Tuning a nanobody against a plant dioxygenase

The starting design is a 113-residue nanobody, modelled against a helix and neighbouring loops of a probable 2-oxoglutarate-dependent dioxygenase (At3g49630) from Lamiales, possibly just one domain of it. All structures and binding effects here are computed, however plausible, and none is measured.

Target: MFVPLLQKNCLNAYHHFHEESFDVHREVTRAVTRLIALALDLNIDFFDQPEILGAPLATLRLLHYEDRISEPDKGIFGAGAHSDFGLITLLATDDVCGLQICKDKDAKPLTWENVPPLKGAFIVNLGDMLERWSNCIFRSTLHRVLGNGQERYSIAYFVEPSHDCVVECLATCQSDKNPPKFPPIISKDYLLQRYKDTHVDIKSYK

Starting design: EVQLVESGGGVVQPGGSLRLSCVASRIDVKSTSMAWYRQTPGNQRDWLATIVTDGTPFYADSVKGRFTVSRDNAKNTVYLQMNSLRPEDTALYYCRDRQLGYWGQGTLVTVSS

Backbone model:
Amino acid sequence: MFVPLLQKNCLNAYHHFHEESFDVHREVTRAVTRLIALALDLNIDFFDQPEILGAPLATLRLLHYEDRISEPDKGIFGAGAHSDFGLITLLATDDVCGLQICKDKDAKPLTWENVPPLKGAFIVNLGDMLERWSNCIFRSTLHRVLGNGQERYSIAYFVEPSHDCVVECLATCQSDKNPPKFPPIISKDYLLQRYKDTHVDIKSYK
Amino acid sequence: EVQLVESGGGVVQPGGSLRLSCVASRIDVKSTSMAWYRQTPGNQRDWLATIVTDGTPFYADSVKGRFTVSRDNAKNTVYLQMNSLRPEDTALYYCRDRQLGYWGQGTLVTVSS
């Protein structure tokens, strides 16, 4: 999923990004989450609520992948297959290929597609909390990173609601024929559980 | 359209109790997640408690054990029972429909000796 960057400086000024890039990331996040709210038949500012994105847990990370060649058959990746925990992730990459997504994570076997670099754009990955909130109307993005012998850099902006946010299946995302798939949970408990699960169940998808 | 009206605020001594009410119109409290917040001058609104559609309550650590959220579906009303009140509980208290995002007008609670 791509969203155009507002900006000429996002990829070619990594050390600038900590101060100015938070403003750009917040603006793009607000635009994307407002589109999600509209798609789910919610008030356009649903995600702007104080405990959701009024005071979000947002993390900007610079990610470096070494110049190794991945060997998926041996479980060697730049980053193993996973989905992000939160609401969304805005990802900007350099011009080195490596990111793959799985369009149908329920398929057997899984098929992986390359996400080619696109100058001036964010890749928007959907998080596990959004999948839960939307009763699986939105599915979280299963993705991985393969190395191709070149170093690779990316900038990830992880967006999570505050710890006080209660996540419950949205009324617009359920019906008698599509009942809630997940019980209500407060964000801090959800994040703790996901952390424990990733320490216990970290396995590569093949 | 949707209206939420809080009531039950007032002046109470430290250690006292107060019950706030939030009466909803044009939305059923049983069909949405309802929450209570409070705000002091110059500060952001702080979340206190949520009662979700299935009736499960959640509480902020600062009020857990002292405040209880409940609802009466027949009266279309959500309550916040506040016990063991302290001066720092002095604030304007709001209810909110959390799925559609509507706010009430607020009711003032003052805890002073």

Numbering runs sequentially along each chain, without an antibody scheme. The binder's CDR2 loop lies along target Val166, Glu168 and Pro184 to Ile186, while CDR3 reaches target Asn43, Gln49, Glu51 and the stretch from Val166 to Ala171. In the binder's framework, Tyr37 hydrogen-bonds to target Glu51, Trp47 rests against Asp164 and Ile186, and Asp61 pairs with Lys188. Every substitution below is in the binder, and each design is built on and compared with the best design so far.

Is Leu100Thr predicted to bind less well than the starting design? No, about as well, so the start is kept. Both residues hydrogen-bond to target Asn43 through their backbone, which probably explains why this change of side chain matters little.

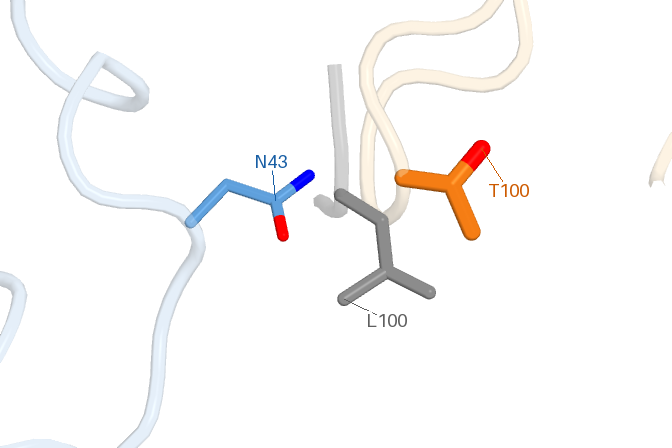
Leu100Thr beside target Asn43, with the old side chain gray, the new one orange and target residues blue. Here and below, any dashes link polar atoms that lie close in one sampled model; only those that persist from model to model count as bonds in the text.

Suppose you are deciding whether to order Thr53Met. Is its predicted binding better or worse? Better, and it becomes the best design so far. This CDR2 position gives up its side-chain contact with target Glu168, hydrogen bond included, but keeps the backbone bond and now leans against Ala171. The longer, nonpolar methionine seems to gain more there than it loses.

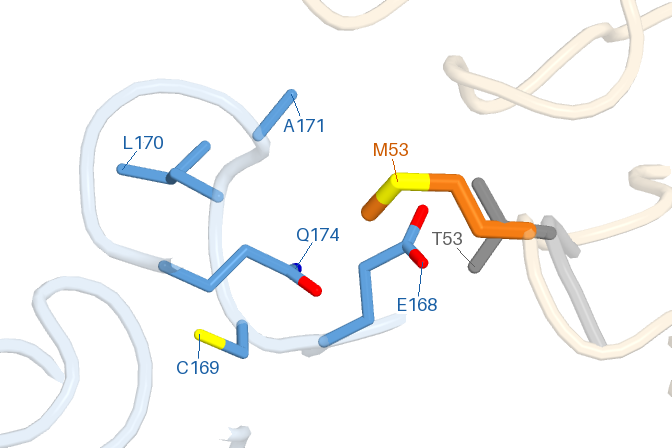
Thr53Met with target Glu168, Leu170 and Ala171.

Does Phe58Leu/Leu100Met leave predicted affinity intact? No, it drops, and the pair is discarded. In CDR2, Phe58 covers target Val166, Pro184 and Ile185, whereas the smaller leucine misses Ile185. Met100 only grazes Asn43, without the backbone bond. Either loss could be responsible.

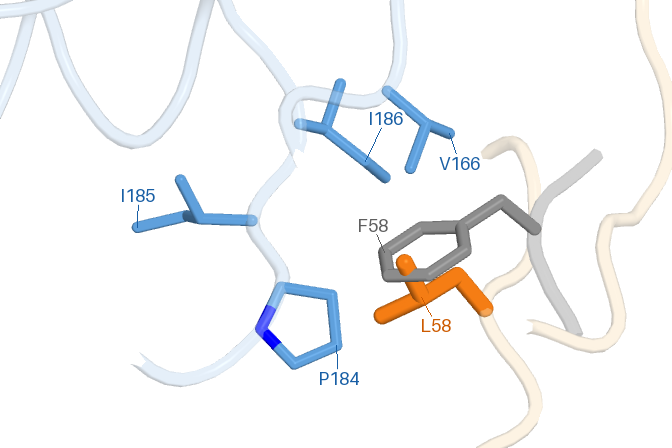
Phe58Leu with target Val166, Pro184, Ile185 and Ile186.

Is Gln99Asn expected to bind less well than the best design so far? No, about equally, and Gln99 stays. In CDR3, glutamine lies against target Leu170 and Ala171 and hydrogen-bonds to the Ala171 backbone. The shorter asparagine merely brushes Leu42, Phe46 and Ala171, so glutamine's contacts appear to be worth little.

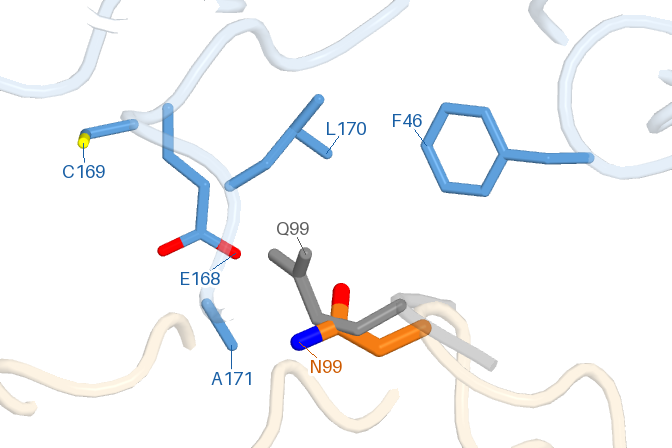
Gln99Asn with target Phe46, Leu170 and Ala171.

Would Ser31Asp/Gly101Lys bind better or worse in the model? Worse, so it is set aside. Position 31, in CDR1, skims target Ala171 before and after. In CDR3, Gly101 hardly meets Asn43, while lysine reaches Gln49 and forms a salt bridge with Asp45. These added contacts do not explain the decline, which could come from either substitution.

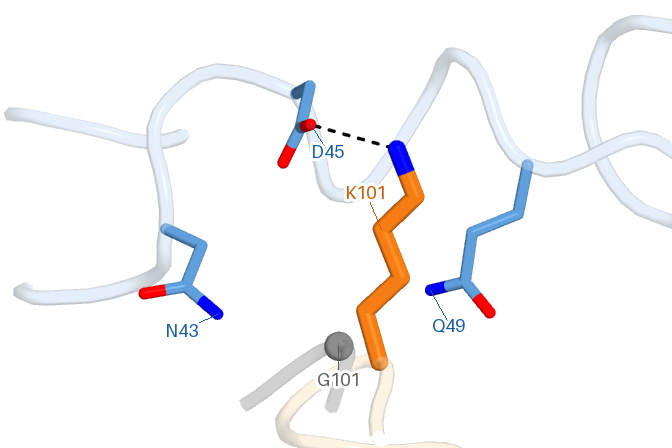
Gly101Lys with target Asn43, Asp45 and Gln49.

Does predicted affinity survive Val52Ile/Leu100Ile? No, it falls sharply, and the pair is dropped. The model cannot place this binder reliably, leaving no new contacts to read. Val52 in CDR2 sits against target Glu168 and Pro184, where an extra carbon may not fit, but isoleucine could also disturb the backbone bond from position 100 to Asn43.

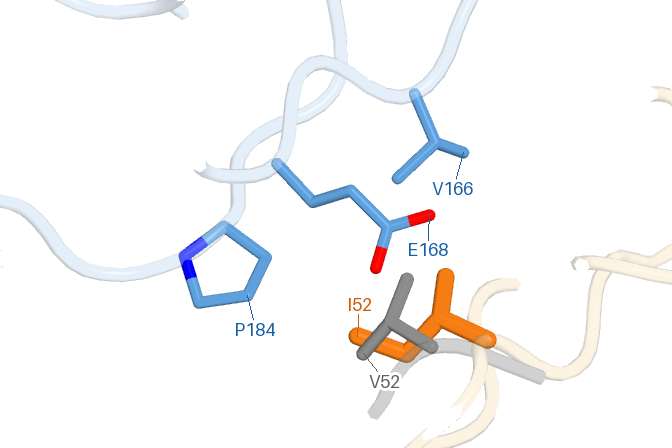
Val52Ile with target Val166, Glu168 and Pro184.

Is Arg98Tyr predicted to bind less well? Yes, far less well, with no dependable binding position, so Arg98 remains. This CDR3 arginine forms a salt bridge with target Glu51, bonds to the Val166 backbone and holds Gln49 through its own backbone. A neutral, rigid ring is unlikely to replace a long, charged side chain linking two stretches of the target.

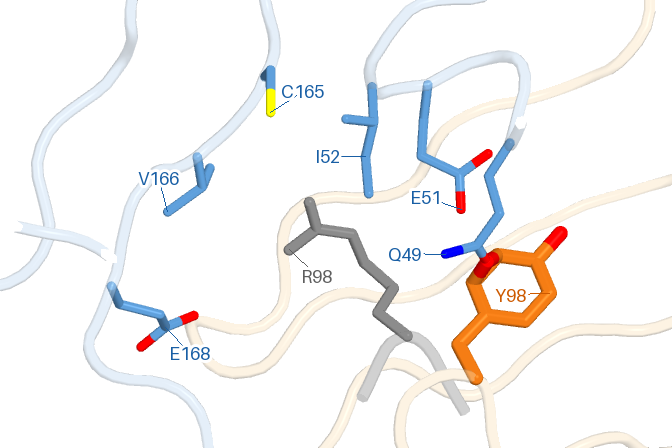
Arg98Tyr with target Gln49, Glu51, Val166 and Glu168.

If you ordered Arg96Asn, should you expect better or worse binding? Worse, and it is not kept. Arg96 in CDR3 lies against target Gln49 and hydrogen-bonds to it, while asparagine scarcely gets there. Lost reach is a likely cause, perhaps along with lost positive charge near an acidic surface.

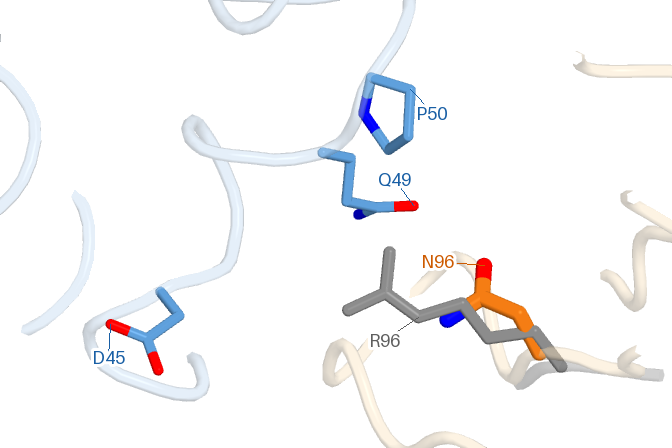
Arg96Asn with target Asp45, Gln49 and Pro50.

Does Gly101Pro preserve computed affinity? No, it drops steeply, the binder's placement becomes uncertain, and glycine stays. Gly101 has only a faint contact with target Asn43, so lost contacts explain little. Proline restricts the backbone and may force CDR3 out of shape.

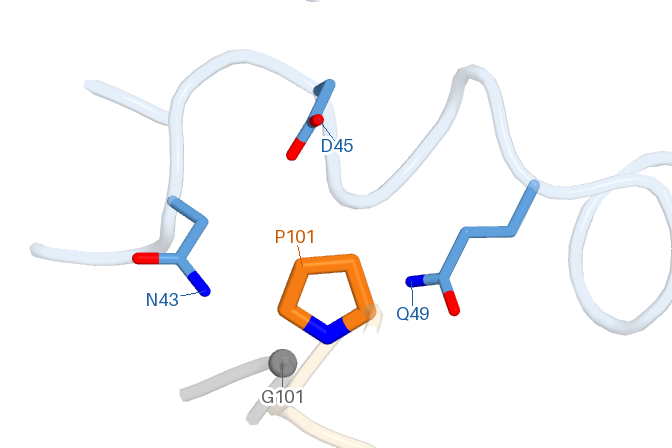
Gly101Pro with target Asn43, Asp45 and Gln49.

Does Ser31Thr bind less well in the model? No, about as well, and serine is retained. Both residues just skim target Ala171, so the added methyl group seems to have little to help or hinder.

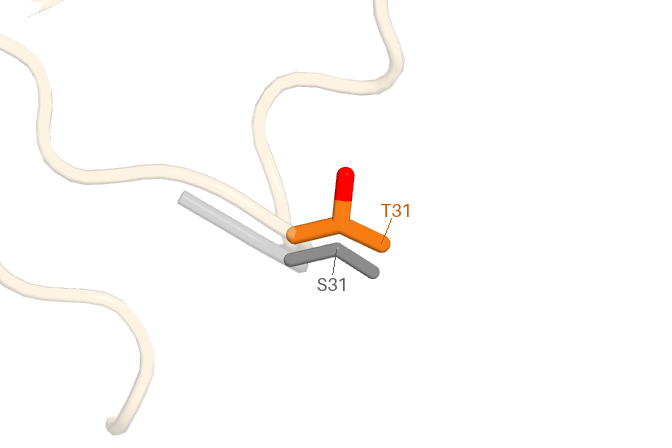
Ser31Thr, with no target residue near enough to be drawn.

Say you are considering Val52Thr. Is predicted binding better or worse? Better, and this is now the best design so far. Threonine keeps valine's contacts with target Glu168 and Pro184, and nearby binder Asp54 comes to rest against Pro184. A hydroxyl in a side chain of nearly the same shape may suit the acidic neighbour, though no new hydrogen bond to the target appears.

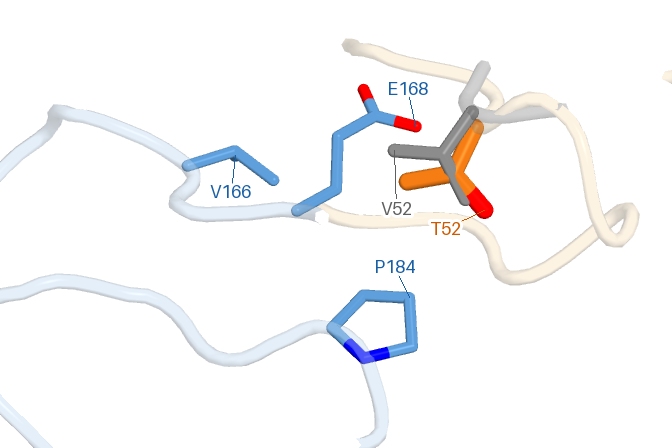
Val52Thr with target Val166, Glu168 and Pro184.

Does Ser33Arg leave predicted affinity intact? No, it falls a long way, no credible complex emerges, and Ser33 is kept. This CDR1 serine hydrogen-bonds to target Glu168. Arginine might look a natural partner for glutamate, but it is probably too bulky for the space.

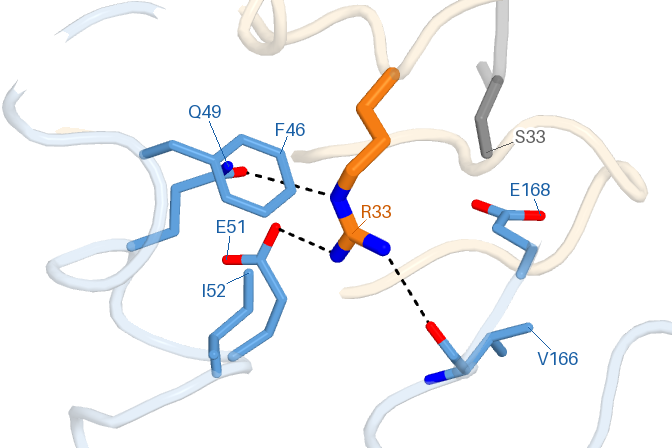
Ser33Arg with target Gln49, Glu51, Val166 and Glu168.

Is Ser31Gly/Phe58Gln expected to bind less well? Yes, much less well, without a trustworthy placement, and it is discarded. Ser31 hardly reaches target Ala171, whereas Phe58 spans the nonpolar patch of Val166, Pro184, Ile185 and Ile186. Trading that ring for a polar amide is the likelier cause, although glycine could also loosen CDR1.

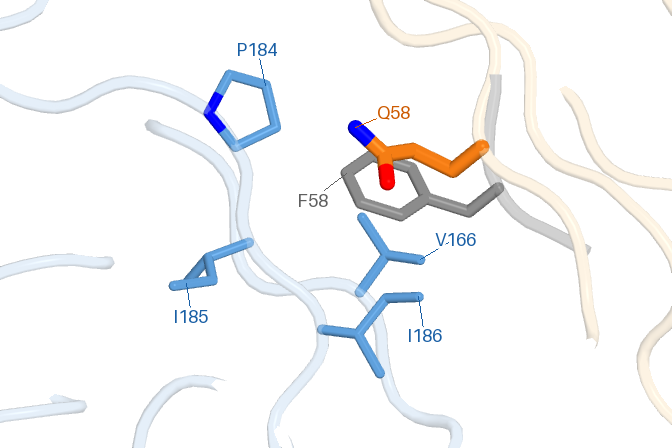
Phe58Gln with target Val166, Pro184, Ile185 and Ile186.

Would an order of Thr52Met/Met53Val bring better or worse predicted binding? Far worse, with no settled position on the target, so Thr52 and Met53 remain. Methionine may crowd threonine's place against target Glu168 and Pro184, and valine may fall short of Ala171. Both designs that enlarge position 52 fare badly, but each carries a second substitution.

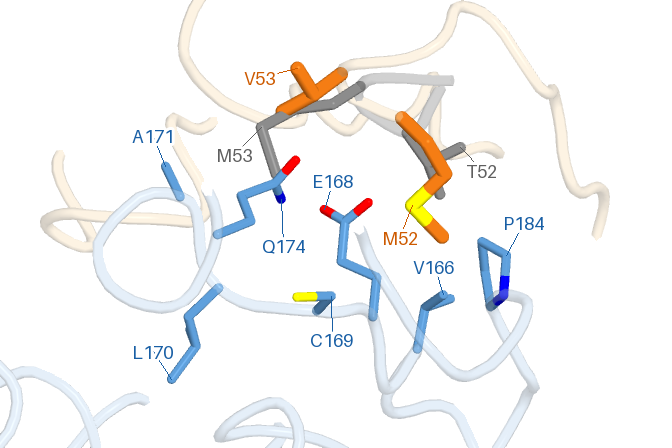
Thr52Met/Met53Val with target Glu168, Ala171 and Pro184.

Does Gln99Met/Leu100Thr leave computed affinity unchanged? No, it increases, giving a new best design so far. Gln99 by now rests only against target Ala171, while methionine also reaches the nonpolar Phe46 and Leu170. Thr100 keeps the backbone bond to Asn43, and binder Lys64 no longer sits near the like-charged target Lys188. Since Leu100Thr alone made little difference in the starting design, Met99 is the likelier source of the gain.

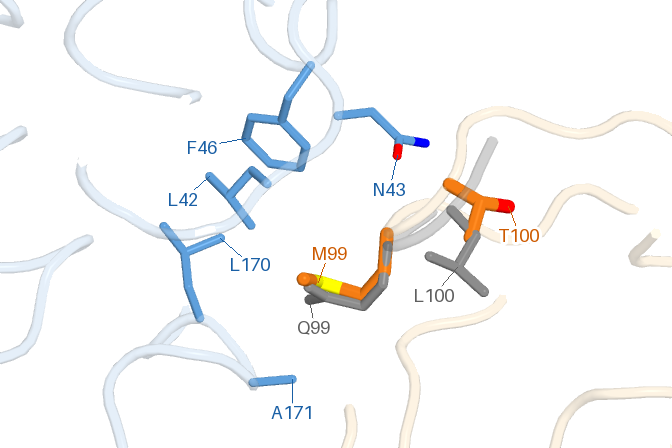
Gln99Met/Leu100Thr with target Asn43, Phe46, Leu170 and Ala171.

On this new background, is Gly101Pro predicted to bind less well? Yes, far less well, again with no reliable placement, and it is not kept. Gly101 has no consistent target contact here, which supports the inference that proline upsets the loop's shape.

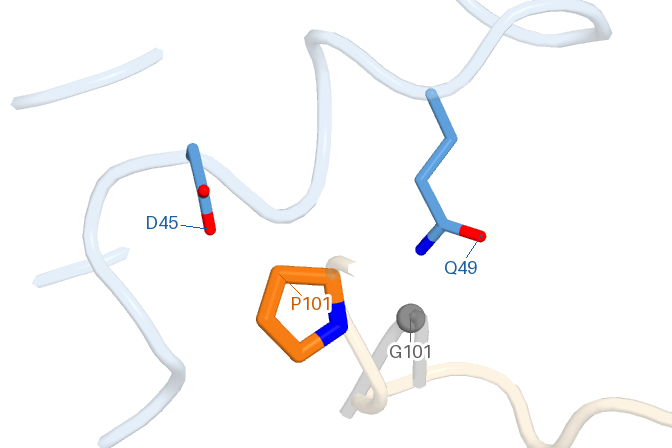
Gly101Pro laid onto the earlier design's pose, with target Asp45 and Gln49.

Suppose you are weighing Arg98Gln. Is it expected to bind better or worse? Far worse, with no convincing bound arrangement, so arginine stays. Arg98 now forms salt bridges with both target Glu51 and Glu168, alongside its bonds to Gln49 and Val166. Glutamine can donate hydrogen bonds but, like tyrosine, lacks the positive charge this site appears to need.

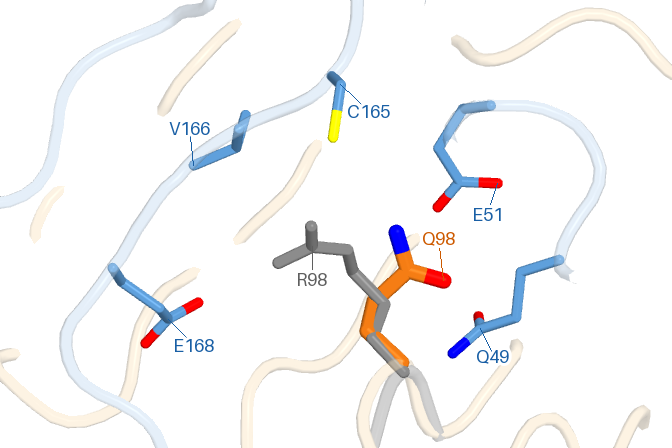
Arg98Gln laid onto the earlier design's pose, with target Gln49, Glu51, Val166 and Glu168.

The best design overall carries Val52Thr/Thr53Met/Gln99Met/Leu100Thr. It is predicted to bind far better than the start, and its interface is modelled with confidence.

Final design: EVQLVESGGGVVQPGGSLRLSCVASRIDVKSTSMAWYRQTPGNQRDWLATITMDGTPFYADSVKGRFTVSRDNAKNTVYLQMNSLRPEDTALYYCRDRMTGYWGQGTLVTVSS

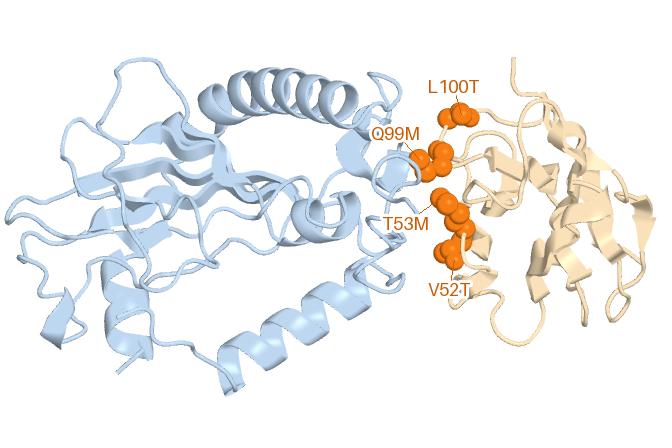
The whole final complex, with the target pale blue, the binder pale orange and side chains that differ from the start as orange spheres.

The predictions favor a binder that meets the target's acidic centre with long, positive side chains: Arg98 for target Glu51 and Glu168, and Arg96 for Gln49 and Glu51. Around target Glu168 they favor small hydroxyl-bearing residues, Ser33 and Thr52. The nonpolar patches appear to want methionine at binder positions 53 and 99, reaching target Ala171 and, from 99, Phe46 and Leu170. They also seem to want an aromatic ring at 58 over target Val166 and Pro184 to Ile186, though that position was only changed in pairs. Binder Tyr37, Trp47, Thr50 and Asp61 support the interface but were never varied.

Binder position 31 accepts serine or threonine, and position 100 accepts leucine or threonine, each keeping the backbone bond to target Asn43. The predictions argue against replacing either arginine with a neutral residue, putting a bulky residue at 33 or proline at 101 and, less certainly, enlarging 52 or giving up the ring at 58.